# Interface review of a minibinder against a CheW-like domain protein

The starting design was a 64-residue minibinder with three helices, modelled against a CheW-like domain-containing protein.

Starting binder: QMSLYPEVVKELLKNKDEEKLRILFKKFLEKDGIKIDDPEEYEEMFKDFVDAFKKIVEKHEKSQ

Target: MSEPALHLIGSLGDRGVLFDAAQVKAVIDVGEIVPAPGAAPAVRGLTALRSRVVTVIDSWQVLGLPAPDGERRRAVITSVEGQLYAVLVDGMEDVAPVEVAPLAPGVAVGDRWSAVAAGSAVRDGQPMLVIDLPRLVSRVA

The binder's N-terminal segment ran along the target loop from V34 to A39. From helix 2, binder F28 reached a largely nonpolar patch formed by target V34, L46, T47, A48 and V53. Helix 3 stretched from target S51 and R52, past Q83, to V140 and A141.

All structures and effects on binding described here were computed predictions, not measurements.

## 1. L4T and D51N

The L4T/D51N variant was predicted to lose much of the starting design's affinity. Binder L4 had rested against target V34 and shared a backbone hydrogen bond with target P35, while D51 in helix 3 only grazed target Q83. The variant could not be placed reliably, and the two edits' effects could not be separated. Neither was kept.

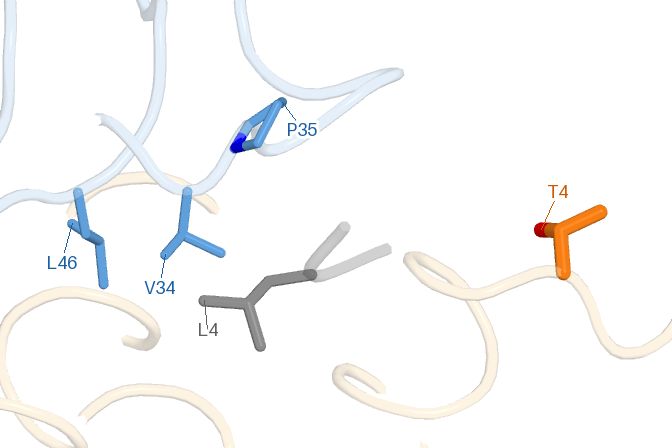
L4T overlaid on the earlier pose, with the old side chain in gray, the new one in orange and target V34, P35 and L46 in blue. Each close-up shows one of several predicted models, with close polar atoms joined by dashes; only those that persist from model to model count as bonds in the text.

## 2. M2V and P6S

The computed verdict on M2V with P6S was greatly reduced binding. Binder M2 had touched target V34, and P6, in helix 1, had fitted against target A36 through A39. No dependable pose emerged. Lost nonpolar contact may have mattered, but neither edit could be singled out, and both were dropped.

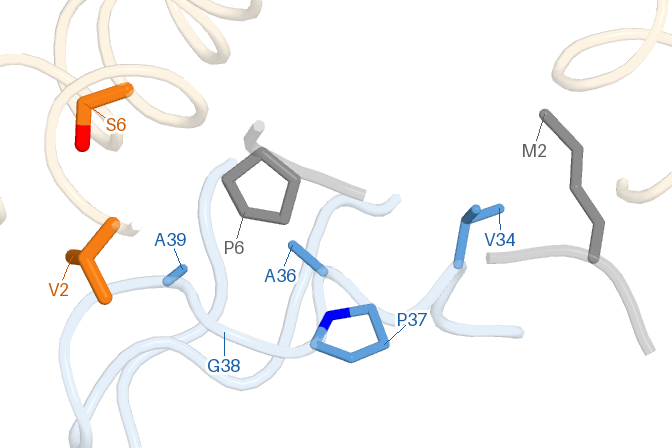
P6S and M2V overlaid on the earlier pose, beside target V34 and A36 through A39.

## 3. P6I

Adding P6I to the starting binder was expected to make binding much weaker. A branched side chain replaced the rigid ring beside target A36 through A39. With no trustworthy model of the complex, contacts could not explain the loss, and the starting design remained the parent sequence.

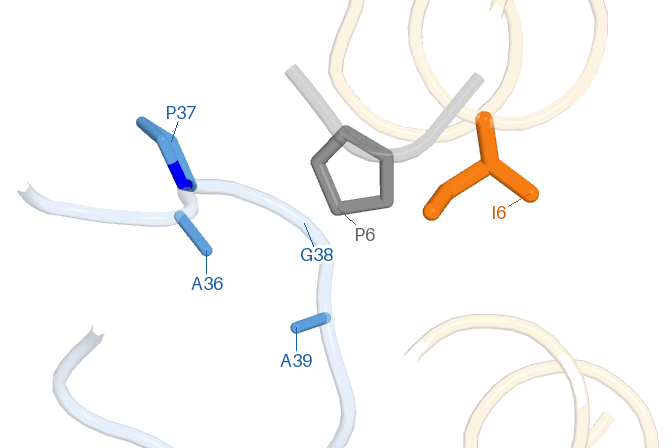
P6I overlaid on the earlier pose, beside target A36, P37, G38 and A39.

## 4. D32Q

D32Q gave a far tighter predicted binder than the parent sequence. In helix 2, binder D32 had hydrogen-bonded to the backbone of target A48. Glutamine kept that bond, added others to target T47 and the backbone of target E32, and lay against target T47 and A48. Its longer, neutral side chain can both donate and accept hydrogen bonds, which probably suited this exposed backbone. D32Q was carried forward.

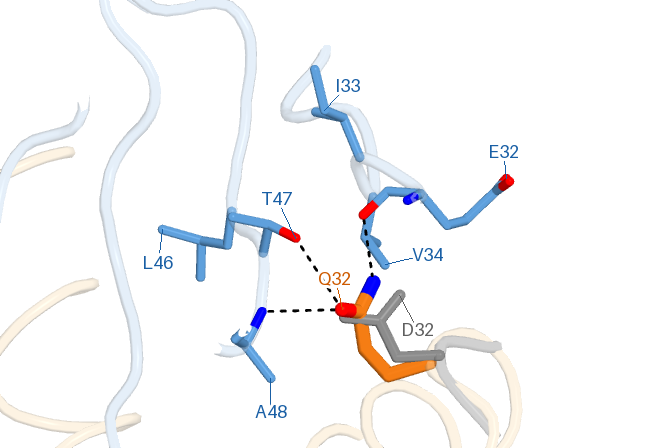
D32Q among target E32, V34, T47 and A48.

## 5. M45F

Relative to the parent sequence, M45F seemed to disfavor complex formation in the model. Binder M45, in helix 3, had contacted target A48, S51, R52 and V53. Phenylalanine retained all but A48, and binder F49 gained contact with target V53. A flexible chain may have followed this surface better than a rigid ring. Methionine stayed.

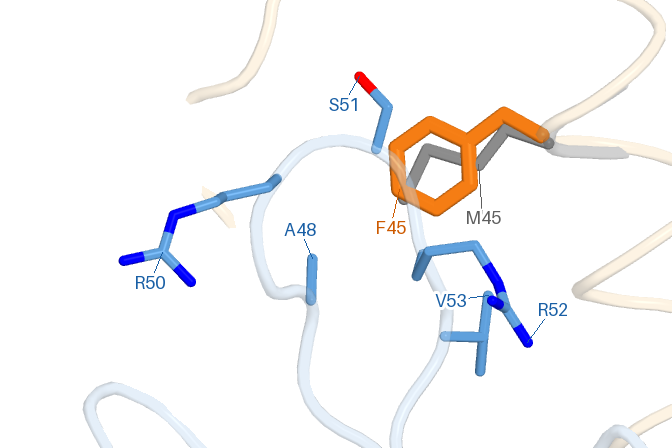
M45F beside target A48, S51, R52 and V53.

## 6. D48L

The D48L variant suffered a large loss of predicted affinity. Binder D48, in helix 3, had formed a salt bridge with target R52 and a hydrogen bond to the backbone of target V53. Leucine still touched the arginine but could supply neither polar interaction, the likely cause of the loss. Aspartate was retained.

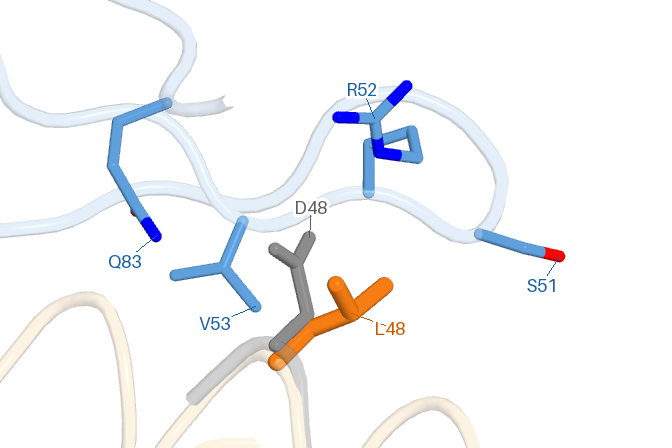
D48L facing target S51, R52 and V53.

## 7. K55N and K59I

For K55N with K59I, the modelled verdict was improved binding. At binder position 55 in helix 3, asparagine exchanged a salt bridge with target E81 for a hydrogen bond to target Y85, staying against target Q83. One turn along, isoleucine gave up contact with target Y85 and a hydrogen bond to the backbone of target V137, but reached target V43 while keeping V140 and A141. That nonpolar setting plausibly suited it, although either edit could have driven the gain. Both joined the parent sequence.

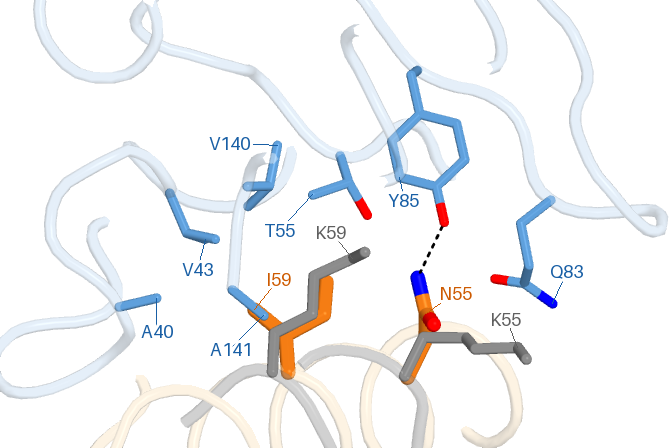
K59I and K55N near target V43, Q83, Y85, V140 and A141.

## 8. L4T

Introducing L4T alone was predicted to weaken binding sharply. In the N-terminal loop, binder L4 had contacted target V34, A36 and L46 and bonded to the P35 backbone. Threonine touched only target G38, and the segment shifted: binder M2 and S3 lost their contacts, while binder Y5 formed a backbone hydrogen bond with target P37. The larger, nonpolar leucine apparently held the loop in register, and it was kept.

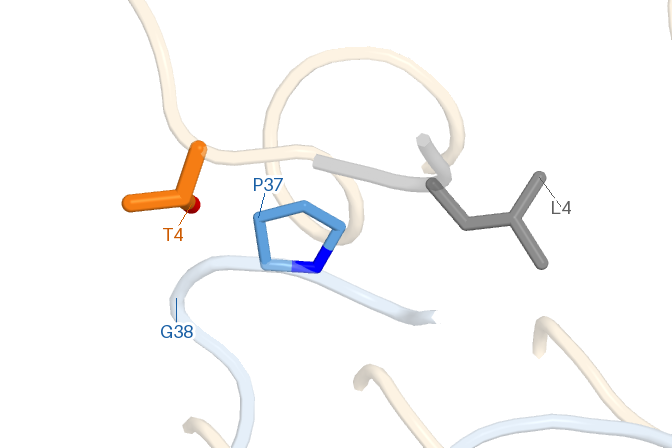
L4T near target P37 and G38, with the old binder overlaid on the new pose.

## 9. P6I

Evaluated on the current parent sequence, P6I produced a tighter predicted binder. Like proline, binder I6 lay against target G38 and A39, but it also made a backbone hydrogen bond with target P37, probably using the amide hydrogen that proline lacks. The same edit had fared very badly in variant 3, so its benefit appeared to depend on one or more of D32Q, K55N and K59I. This time it was carried forward.

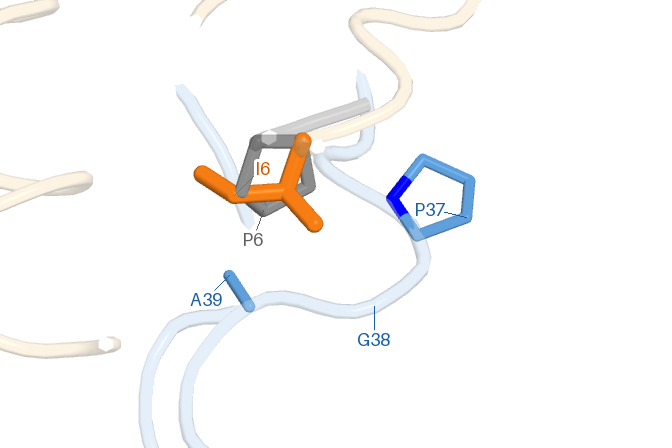
P6I alongside target P37, G38 and A39.

## 10. S3V and H60T

Together, S3V and H60T seemed to leave modelled complex formation about unchanged. In the binder's loop, V3 added target P35 to the existing P37 contact. In helix 3, T60 touched target A39 and hydrogen-bonded to the target backbone at A40 instead of G38. Binder L4 lost target A36 and L46, so gains and losses may have cancelled. Neither edit was adopted.

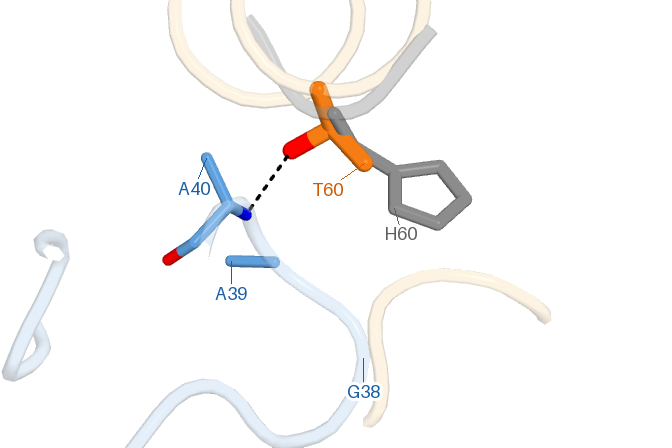
H60T beside target G38, A39 and A40.

## 11. M2N

The M2N variant was predicted to lose affinity. Binder M2 had leaned on target V34, whereas the shorter, polar asparagine only skimmed target V34 and P35. Nearby, binder L4 lost target A36 and L46, suggesting a less securely seated loop. The parent sequence was unchanged.

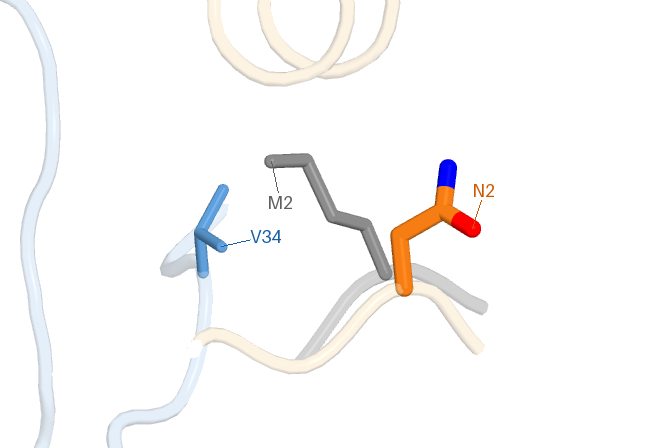
M2N next to target V34.

## 12. F28V

The computed result for F28V was severely reduced binding. The ring of binder F28 had spanned target V34, L46, T47, A48 and V53, while valine scarcely reached even V34. Binder M2, Q32 and F49 also lost contacts. Nonpolar character without the ring's reach was apparently insufficient, and phenylalanine stayed.

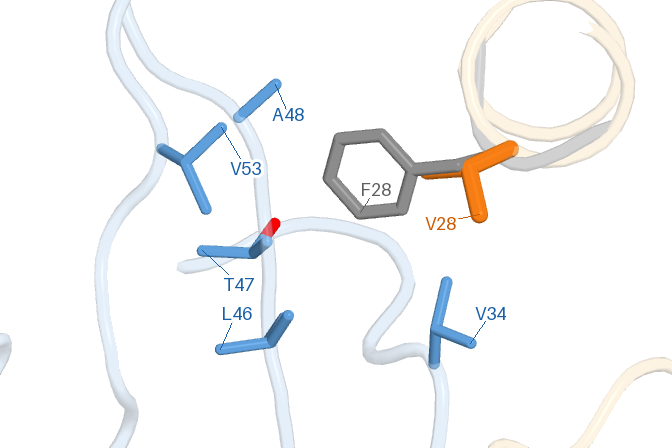
F28V facing target V34, L46, T47, A48 and V53.

## 13. N55S

Adding N55S was expected to make binding weaker. Binder S55 preserved the hydrogen bond to target Y85 but no longer lay against target Q83, and binder A52 lost target V53. Asparagine's extra length probably let it pack and bond at once. It remained in the parent sequence.

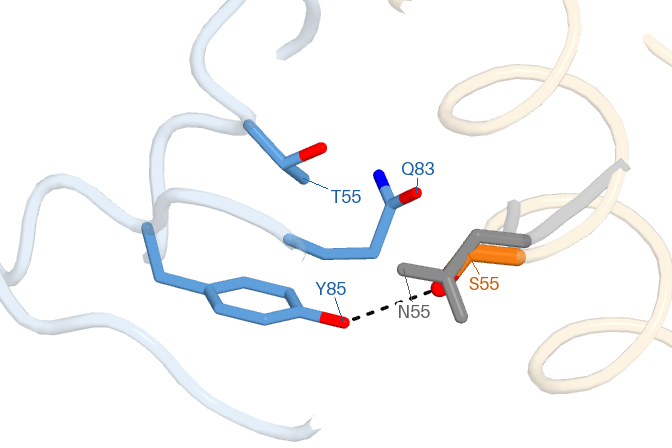
N55S near target T55, Q83 and Y85.

## 14. F49I

With F49I, the binder was predicted to hold the target more tightly than the parent sequence did. Binder F49, in helix 3, had touched target L46 and V53, and isoleucine kept only V53. The contacts did not explain the gain, though a smaller side chain may have fitted more easily among its neighbors. F49I was carried forward.

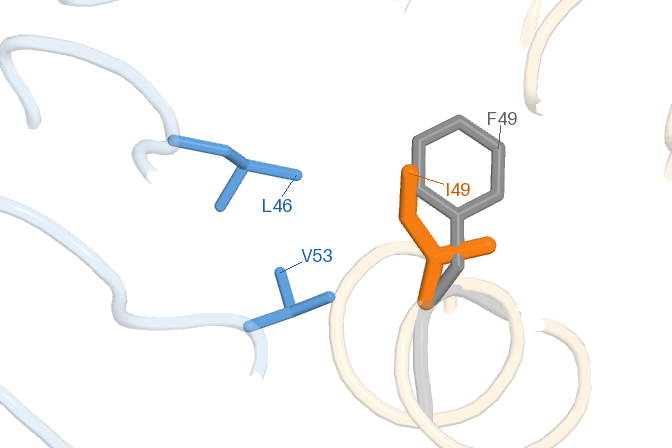
F49I beside target L46 and V53.

## 15. N55P

Compared with the parent sequence, N55P strongly disfavored the modelled complex. Binder N55 had engaged target Q83 and Y85, and the variant yielded no convincing pose. Proline cannot make the side-chain hydrogen bond and probably also distorted helix 3. The edit was dropped.

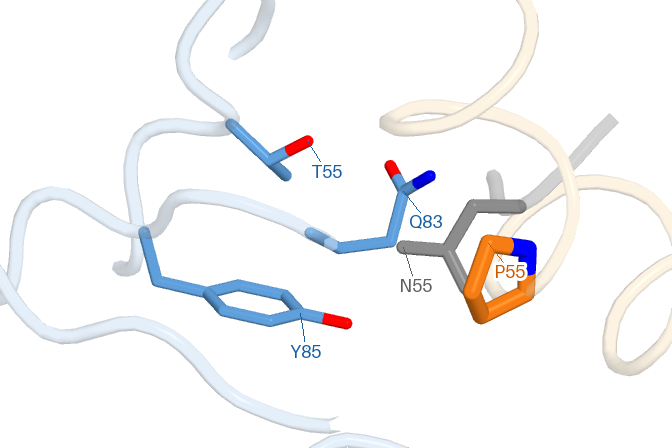
N55P overlaid on the earlier pose, near target T55, Q83 and Y85.

## 16. F28S

The F28S variant showed a steep fall in predicted affinity. Its position on the target was uncertain, but a small, polar serine presumably could not cover the patch around target V34, L46 and V53. This agreed with F28V, and the ring was again retained.

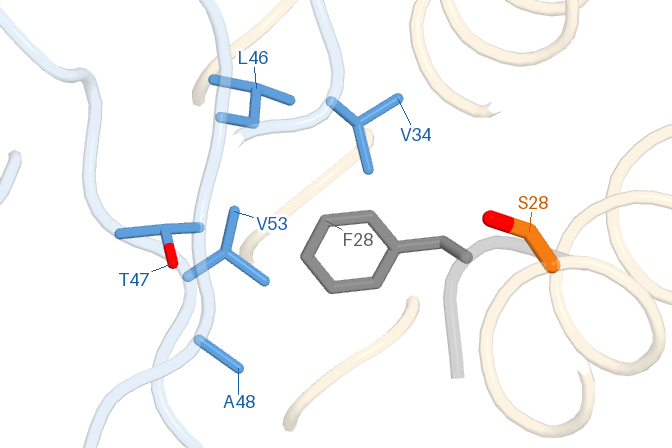
F28S overlaid on the earlier pose, facing target V34, L46, T47, A48 and V53.

## 17. A52I

Placing A52I in helix 3 was expected to make binding far weaker. Isoleucine touched target L46 and V53 as alanine had, but binder M2 and L4 lost target V34, and binder S3 lost target P37. The added bulk may have displaced the binder, and a new salt bridge between binder E44 and target R52 did not compensate. Alanine stayed.

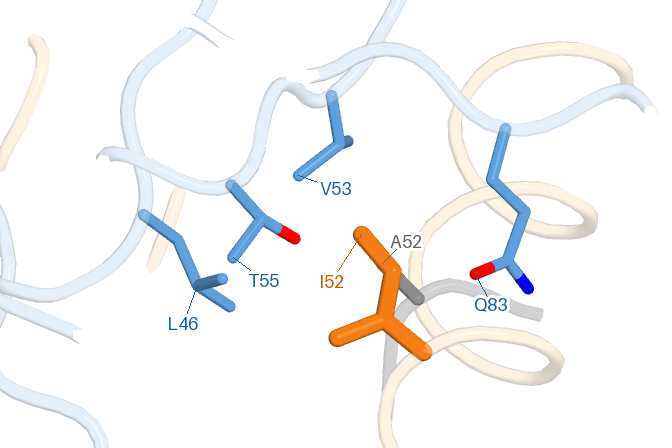
A52I among target L46, V53, T55 and Q83.

## The final design and what the predictions favored

Variant 14 ranked best overall. It carried P6I, D32Q, F49I, K55N and K59I, with a confidently modelled interface and far better predicted binding than the starting design.

Final binder: QMSLYIEVVKELLKNKDEEKLRILFKKFLEKQGIKIDDPEEYEEMFKDIVDAFKNIVEIHEKSQ

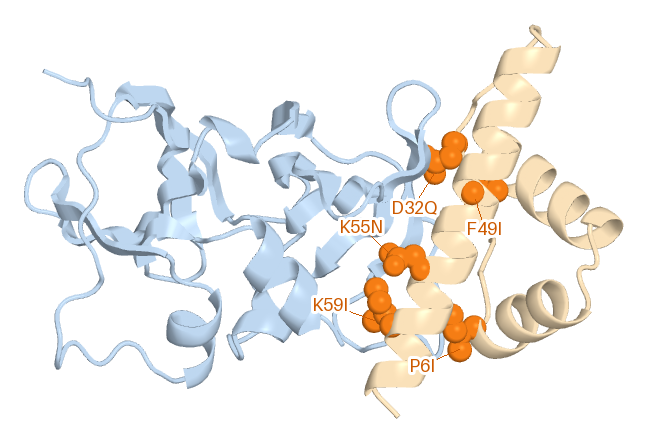
The final complex, with the target in pale blue, the binder in pale orange and side chains that differ from the start as orange spheres.

The predictions favored nonpolar cover over target V34, L46 and V53, supplied by a large ring at binder position 28, leucine at 4 and methionine at 2. Along helix 3, fit appeared to matter more than bulk: flexible methionine was preferred at 45, isoleucine at 49 and small alanine at 52.

Around that patch, they favored specific polar partners: binder Q32 for target T47 and the nearby backbone, and binder D48 for target R52. Binder N55, at target Q83 and Y85, and nonpolar binder I59, at target V140, were beneficial as a pair. Binder I6 offered a backbone bond to target P37, but helped only once the interface had been improved elsewhere.

The changes to avoid in the binder, by these predictions, were shorter polar residues at 2 or 4, a small side chain at 28, added bulk at 45 or 52, a nonpolar replacement for the carboxylate at 48, and serine or proline at 55.